Designing a minibinder against a Brevundimonas DUF2059 protein

The starting design is an 81-residue minibinder that lays two helices and their connecting loop against a largely helical target, a DUF2059 domain-containing protein from Brevundimonas.

Target: MIRYLAGLVMALVLAGPAFAQGAPADDYAQREVLARQVVELIDPGEAIEAVLMSMPEVIAAESRGMSASERAMFKSVMMTSFNEAMPAFMGRVLEAMVPLYAETFTVAELEAMLVFYGTPEGRSIMKKSVTLGVDAQRISMELLPGFMEDMAVSVCRQLDCDPAEFLEDAL

Starting binder: MRRRRRRGGGRGRRRRRRRRARRFLRTLARVAIRQIERAVEYFRENEVDPITAQVVLGALTAAYIAMYELAVKVFEKLLEE

Predicted starting complex, target first:
């Protein structure tokens, strides 16, 4: 009995590799289909449009050192160039992500991503992860003046300069 | 009528163009930083998923870097003339 079970287990082990060897070539096509479904969950258009729509206000705030004619030219160059070029660029980025995801992830991983994003817990974790990342960035920004002081001191010791000249906002 | 475009006049025009170029590039860098910050604010306010947020940040960052590099090349060419 034990000898027959050992033989059966051995046969199953040997048969397993044969199944795996037959799957990899067809697996890319399946990964590409799944990857496209994952990438379709990425909807950058509204966010990019909202950010670009805020650009006039940002330009007004950041261009106070410019003359009115310089500001008008800067605004025209920035607004026209980004609005004209961004849609095609984003479309190309999203299309390039499909083979990237298909090459990066296995079928099981892509399926797990699709399942996870579909659960209430998955959606809650994703929402909280973005908020947490934003808050972590704010904490880093709050700590940046100390980092810049340390950097300026180290740089100026080596370059024989006055660190105070480069720490206008940190003071 | 003798309005002379003196040799010092050529240096003065070049200095003014360099100042304008530097001002343009500085403003571009400040706008880029603020635009990235507005994107982050948007992600928080609209509960944008992390993958979409990462794609948007990557694309905006790449686009602003490309615009900055283009502006540098344009001004370098204009200032050599």
């Amino acid at each position: 009995m034990i000898r027959y079970l050992a033989g059966l287990v051995m046969a199953l082990v040997l048969a397993g590799p044969a199944f795996a060897q037959g799957a990899p070539a067809d697996d890319y096509a399946q990964r590409e289909v799944l990857a496209r479904q994952v990438v379709e969950l990425i909807d950058p258009g509204e966010a990019i449009e909202a950010v670009l729509m805020s650009m006039p206000e940002v330009i007004a705030a950041e261009s106070r050192g410019m003359s009115a004619s310089e500001r008008a030219m800067f605004k025209s160059v920035m607004m026209t160039s980004f609005n004209e070029a961004m849609p095609a660029f984003m479309g190309r980025v999203l299309e390039a992500m499909v083979p990237l995801y298909a090459e990066t992830f296995t079928v099981a991983e892509l399926e797990a991503m699709l399942v996870f994003y579909g659960t209430p817990e998955g959606r809650s974790i994703m929402k909280k992860s973005v908020t947490l990342g934003v808050d972590a960035q704010r904490i880093s920004m709050e700590l940046l003046p100390g980092f810049m002081e340390d950097m300026a001191v180290s740089v100026c010791r080596q370059l024989d300069c006055d660190p105070a000249e480069f720490l206008e906002d940190a003071l | 009528m003798r309005r002379r475009r003196r040799r010092g006049g050529g240096r003065g025009r070049r200095r003014r163009r360099r100042r304008r170029a530097r001002r343009f590039l500085r403003t571009l860098a400040r706008v880029a930083i603020r635009q990235i910050e507005r994107a982050v604010e948007y992600f928080r306010e609209n509960e944008v998923d992390p993958i979409t947020a990462q794609v948007v940040l990557g694309a905006l960052t790449a686009a602003y870097i490309a615009m900055y590099e283009l502006a540098v090349k344009v001004f370098e060419k204009l200032l050599e003339e």

The binder's first helix runs along target residues from Ala47 to Met78, mixing hydrophobic contacts with salt bridges. Its loop reaches the target's Met126 and Lys127, and its second helix stretches from the target's Ile42 and Tyr117 to Phe82. All structures and binding outcomes here are computed, not measured. Each design mutates the template, the best binder so far, and is compared with it.

Q: What does E37R/L60Y do? Binder Glu37 has no steady contact, and Leu60 only grazes the target's Val51 and Met86.

A: The design is predicted to bind more weakly. Arg37 also finds no steady partner, while Tyr60 hydrogen-bonds to the backbone of target Ile48 and meets Val51, Leu52, Phe82 and Met86. These added contacts do not explain the loss.

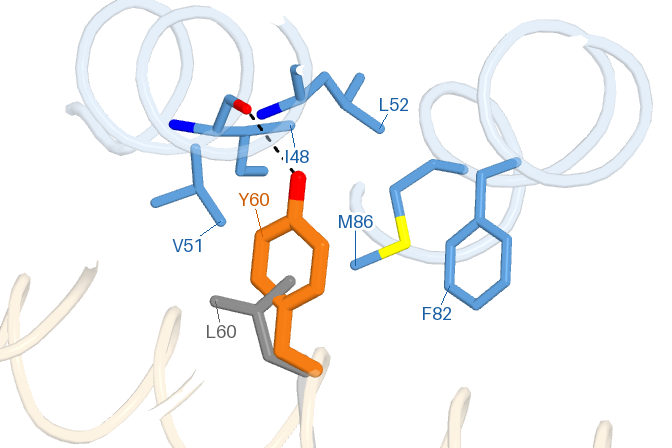
L60Y beside target Ile48, Val51, Leu52, Phe82 and Met86, with the old side chain gray, the new one orange and target residues blue. In every panel, a dashed line is a polar contact in that particular model; the text follows the consensus of the predictions, so the two can differ.

Q: What about L28E/Y42L? Binder Leu28 rests on the target's Phe74 and Met78, and Tyr42 on its Ala47 and Ala50.

A: Predicted binding is far weaker, and no reliable placement emerges. Burying a charge at position 28 is plausibly costly, though Y42L may contribute.

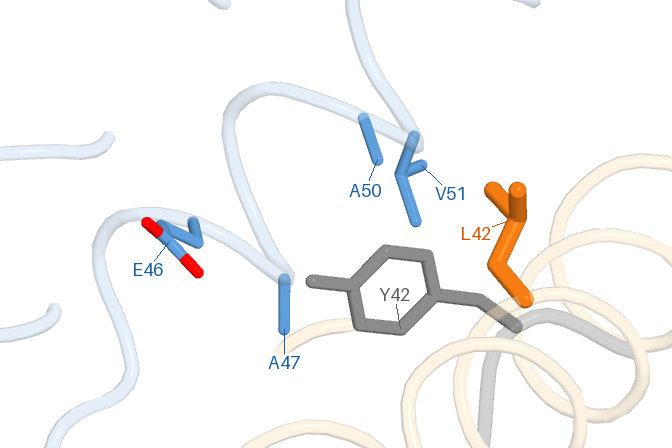
Y42L near target Glu46, Ala47, Ala50 and Val51.

Q: How does R44Y/D49M fare? Binder Arg44 touches target Val134 and forms a salt bridge with Asp135, while Asp49 touches target Met126.

A: Binding is predicted to stay about the same, so the template stays. Tyr44 lies against the target's Thr131 and Val134, and Met49 against its Leu41. Either the salt bridge matters little or the new packing offsets its loss.

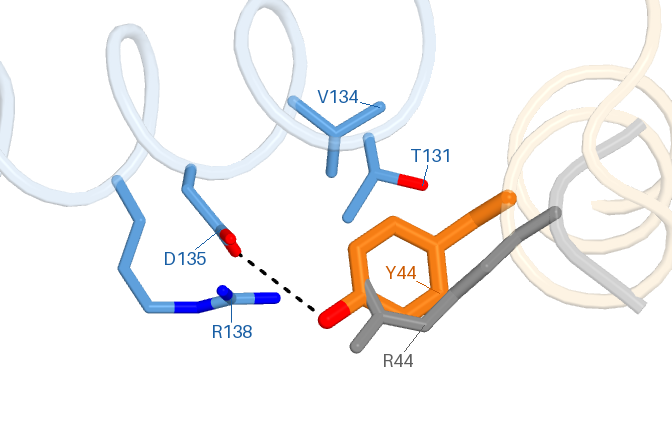
R44Y with target Thr131, Val134, Asp135 and Arg138.

Q: What happens with Q35R? Binder Gln35 contacts target Val51 and Met55, and hydrogen-bonds to Ser54 and the Val51 backbone.

A: This one is predicted to bind far more weakly, and the model cannot position it with confidence. A long, charged side chain probably suits this mostly hydrophobic patch poorly.

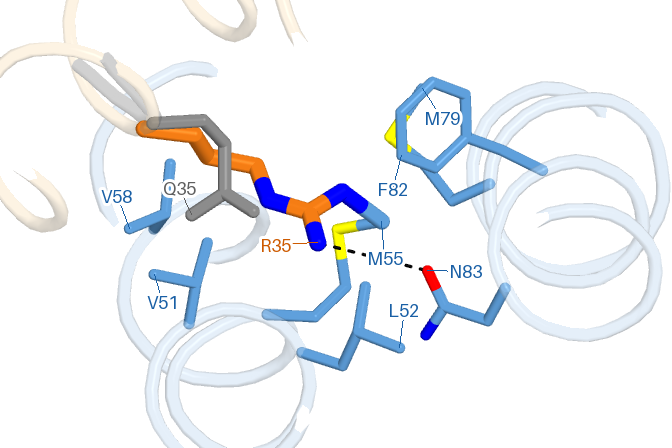
Q35R among target Val51, Leu52, Met55, Val58 and Phe82.

Q: And L28I/A59H? Binder Leu28 sits on target Phe74 and Met78, while Ala59 just brushes target Phe89 and Met90.

A: The pair is predicted to bind far more weakly, with no dependable arrangement on the target. Histidine may be too large and polar for position 59, or position 28 may need leucine's shape.

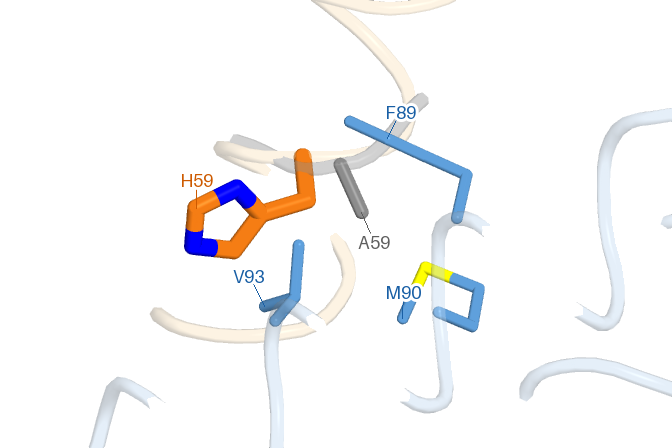
A59H facing target Phe89, Met90 and Val93.

Q: What comes of R44A/I51M? Binder Arg44 meets the target's Val134 and Asp135, and Ile51 its Ile42 and Tyr117.

A: The design is predicted to bind more tightly and becomes the template. Ala44 keeps the Val134 contact without the salt bridge. Met51 adds target Val38 and Leu41 to the old partners. Flexible methionine may fill this hydrophobic pocket better, though the two mutations are not tested apart.

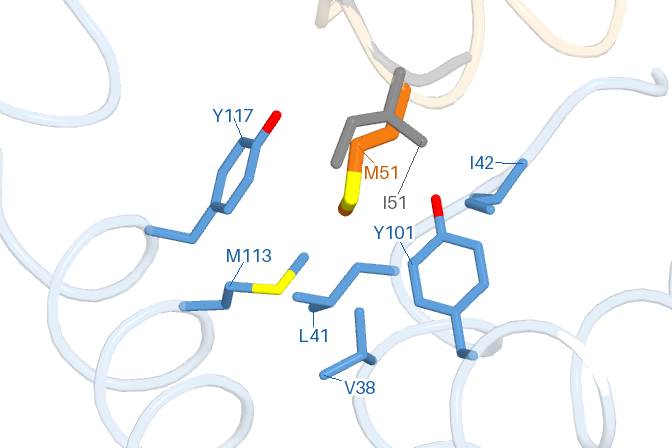
I51M among target Val38, Leu41, Ile42, Tyr101 and Tyr117.

Q: What does V31F do? Binder Val31 nestles among target Val58, Ile59, Glu62 and Phe74.

A: Weaker binding is predicted. Phe31 gains target Met55 and Met78 and leaves Glu62, while binder residues 35, 63 and 64 each lose a contact. The ring probably crowds a site that valine already fills.

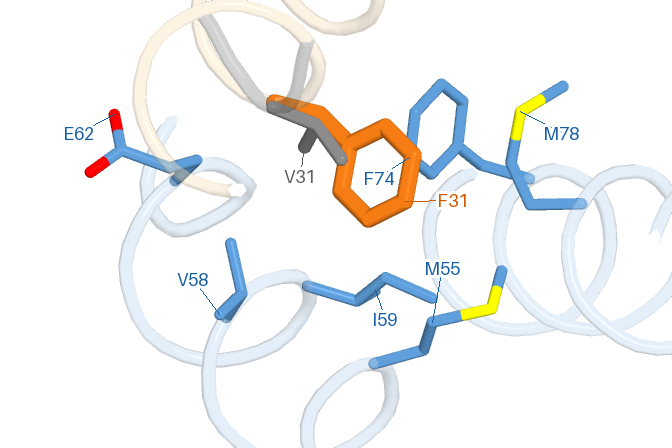
V31F with target Met55, Val58, Ile59, Glu62, Phe74 and Met78.

Q: How about Y42L/T52S? Binder Tyr42 covers target Ala47 and Ala50, while Thr52 touches target Asp43 and Pro44 and hydrogen-bonds to the Asp43 backbone.

A: Together they are predicted to weaken binding. Leu42 shifts to the target's Ala50 and Val51, and Ser52 keeps only Pro44. Threonine's methyl group may help hold the hydrogen bond in place, but losing the tyrosine could also matter.

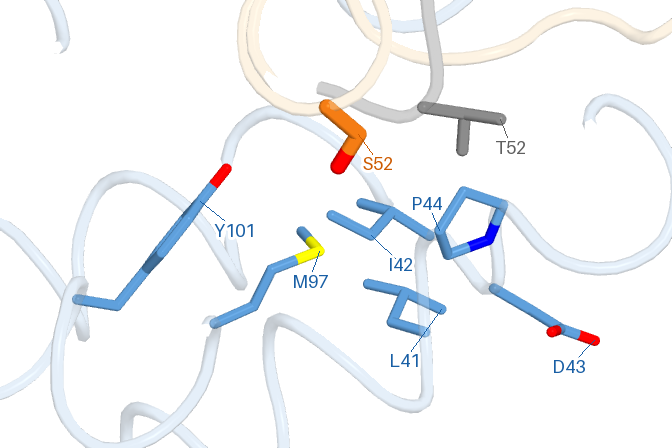
T52S near target Ile42, Asp43 and Pro44.

Q: What follows from E47A/V56L? Binder Glu47 forms a salt bridge with target Lys127, and Val56 lies against target Pro44 and Ile48.

A: The prediction is for far weaker binding. Ala47 still touches Lys127 but cannot pair with its charge. Leu56 trades target Pro44 for Ala47, and binder Val55 loses target Met90. Either mutation could be responsible.

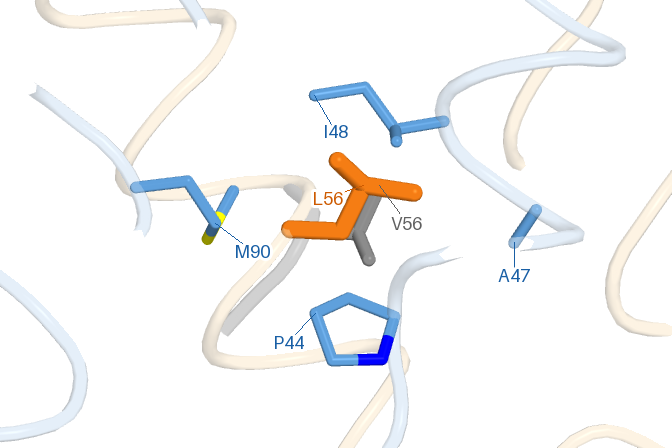
V56L with target Pro44, Ala47, Ile48 and Met90.

Q: What about V56L/Y64E? Binder Val56 touches the target's Pro44 and Ile48, and Tyr64 its Met78 and Phe82.

A: This design is also predicted to bind far more weakly. Glu64 keeps only Phe82, placing a charge on a hydrophobic surface. Leu56 shifts as before, and binder Val55 again loses target Met90. The repeat suggests that leucine unsettles the second helix, although V56L is never tested alone.

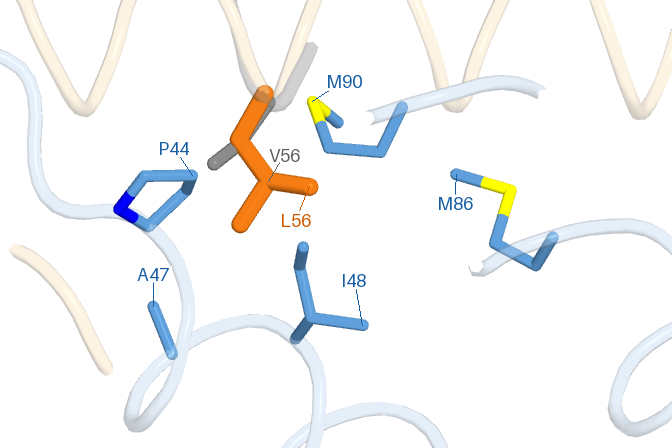
V56L beside target Pro44, Ala47, Ile48, Met86 and Met90.

Q: How does Q35M/Y64F turn out? Binder Gln35 hydrogen-bonds to target Val51 and Ser54 and touches Met55, while Tyr64 rests on target Met78 and Phe82.

A: Tighter binding is predicted, making this the new template. Met35 gives up the hydrogen bonds and fits against target Val51, Leu52, Met55 and Val58. Phe64 keeps both of tyrosine's partners. Both sites seem to favor nonpolar side chains, consistent with the earlier Arg35 and Glu64 designs, but the credit cannot be divided.

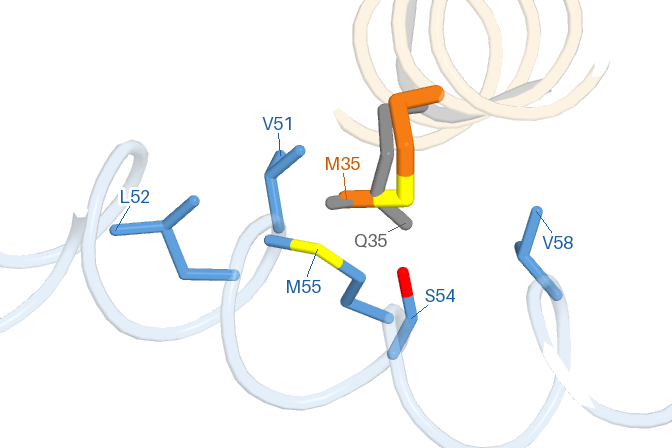
Q35M among target Val51, Leu52, Ser54, Met55 and Val58.

Q: What does P50L do? Binder Pro50, at the start of the second helix, touches target Met126 and Val130.

A: It is predicted to bind more tightly and takes over as the template. Leu50 keeps both contacts, adds target Ser129 and forms a backbone-to-backbone hydrogen bond with Met126. Unlike proline, leucine has a backbone NH to donate, which together with the wider packing probably explains the gain.

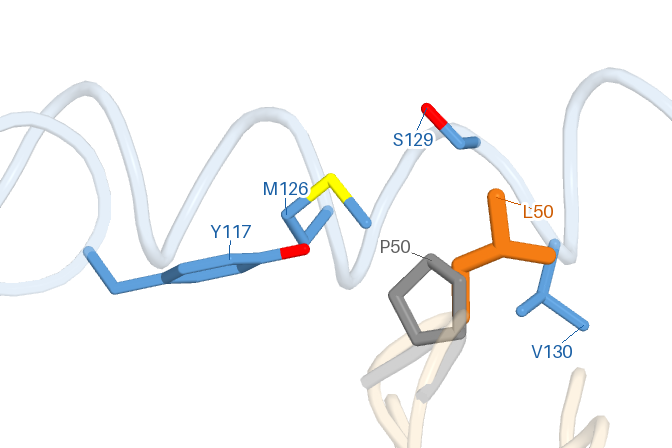
P50L with target Tyr117, Met126, Ser129 and Val130.

Q: And R38I/T52H? Binder Arg38 forms a salt bridge with target Glu57 and touches Val58, while Thr52 meets target Pro44 and the Asp43 backbone.

A: Binding is predicted to be far weaker. Ile38 touches only target Ser54. His52 keeps the backbone hydrogen bond but moves from Pro44 to target Ile42 and Asp43. The lost salt bridge and histidine's bulk are both plausible causes.

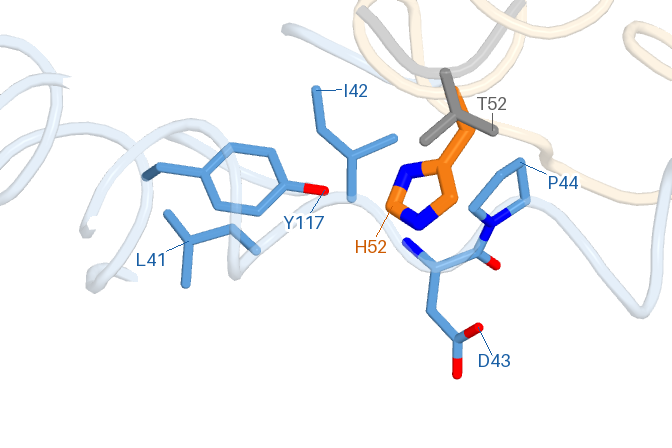
T52H near target Leu41, Ile42, Asp43, Pro44 and Tyr117.

Q: What happens with F43L/A63E? Binder Phe43 skims target Ala47 and Val130, and Ala63 lightly touches target Phe82, Met86 and Phe89.

A: The design is predicted to bind more weakly. Leu43 remains marginal, while Glu63 presses against Phe82 and Met86, whose nonpolar surfaces probably accommodate its charge poorly.

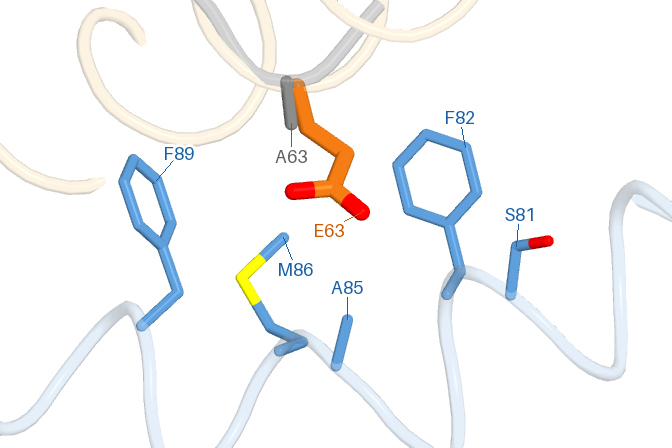
A63E facing target Phe82, Ala85, Met86 and Phe89.

Q: How does F24W/T27V fare? Binder Phe24 touches target Phe74, and Thr27 meets target Ser63, Met66 and Phe74.

A: Predicted binding is essentially unchanged, and the template stays. Val27 keeps threonine's partners. Trp24 adds target Met66, Glu70 and Met73 and hydrogen-bonds to Glu70, but these contacts bring no evident benefit.

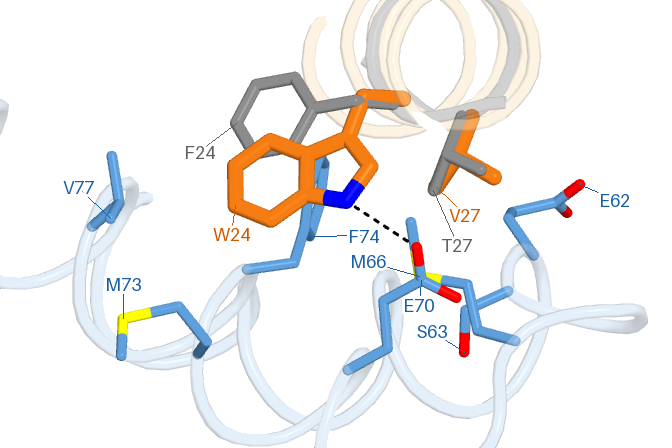
F24W/T27V with target Ser63, Met66, Glu70, Met73 and Phe74.

The best design overall carries Q35M/R44A/P50L/I51M/Y64F. It has a confidently modelled interface and is predicted to bind far more tightly than the start.

Final binder: MRRRRRRGGGRGRRRRRRRRARRFLRTLARVAIRMIERAVEYFAENEVDLMTAQVVLGALTAAFIAMYELAVKVFEKLLEE

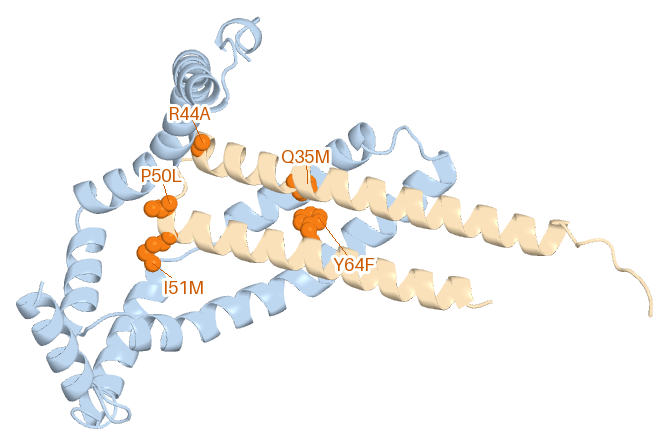
The final complex, with the target pale blue, the binder pale orange and side chains that differ from the start as orange spheres.

For this target, the predictions favor well-fitted hydrophobic side chains. On the binder's first helix, that means Leu28 against target Phe74 and Met78, compact Val31 by target Ile59, and Met35 against target Val51, Met55 and Val58. On the second, they favor Leu50 with its backbone bond to target Met126, Met51 by target Ile42 and Tyr117, Val56 by target Pro44, and Phe64 on target Met78 and Phe82.

They also favor keeping the binder's Tyr42, Thr52, Glu47 and Arg38, the last paired with target Glu57, while its position 44 needs no salt bridge. They discourage charges at binder positions 28, 35, 63 and 64, and extra bulk at 31, 56, 59 and 60. Most of these preferences come from paired mutations, so the firmest concern positions 31, 35 and 50, each of which is changed alone.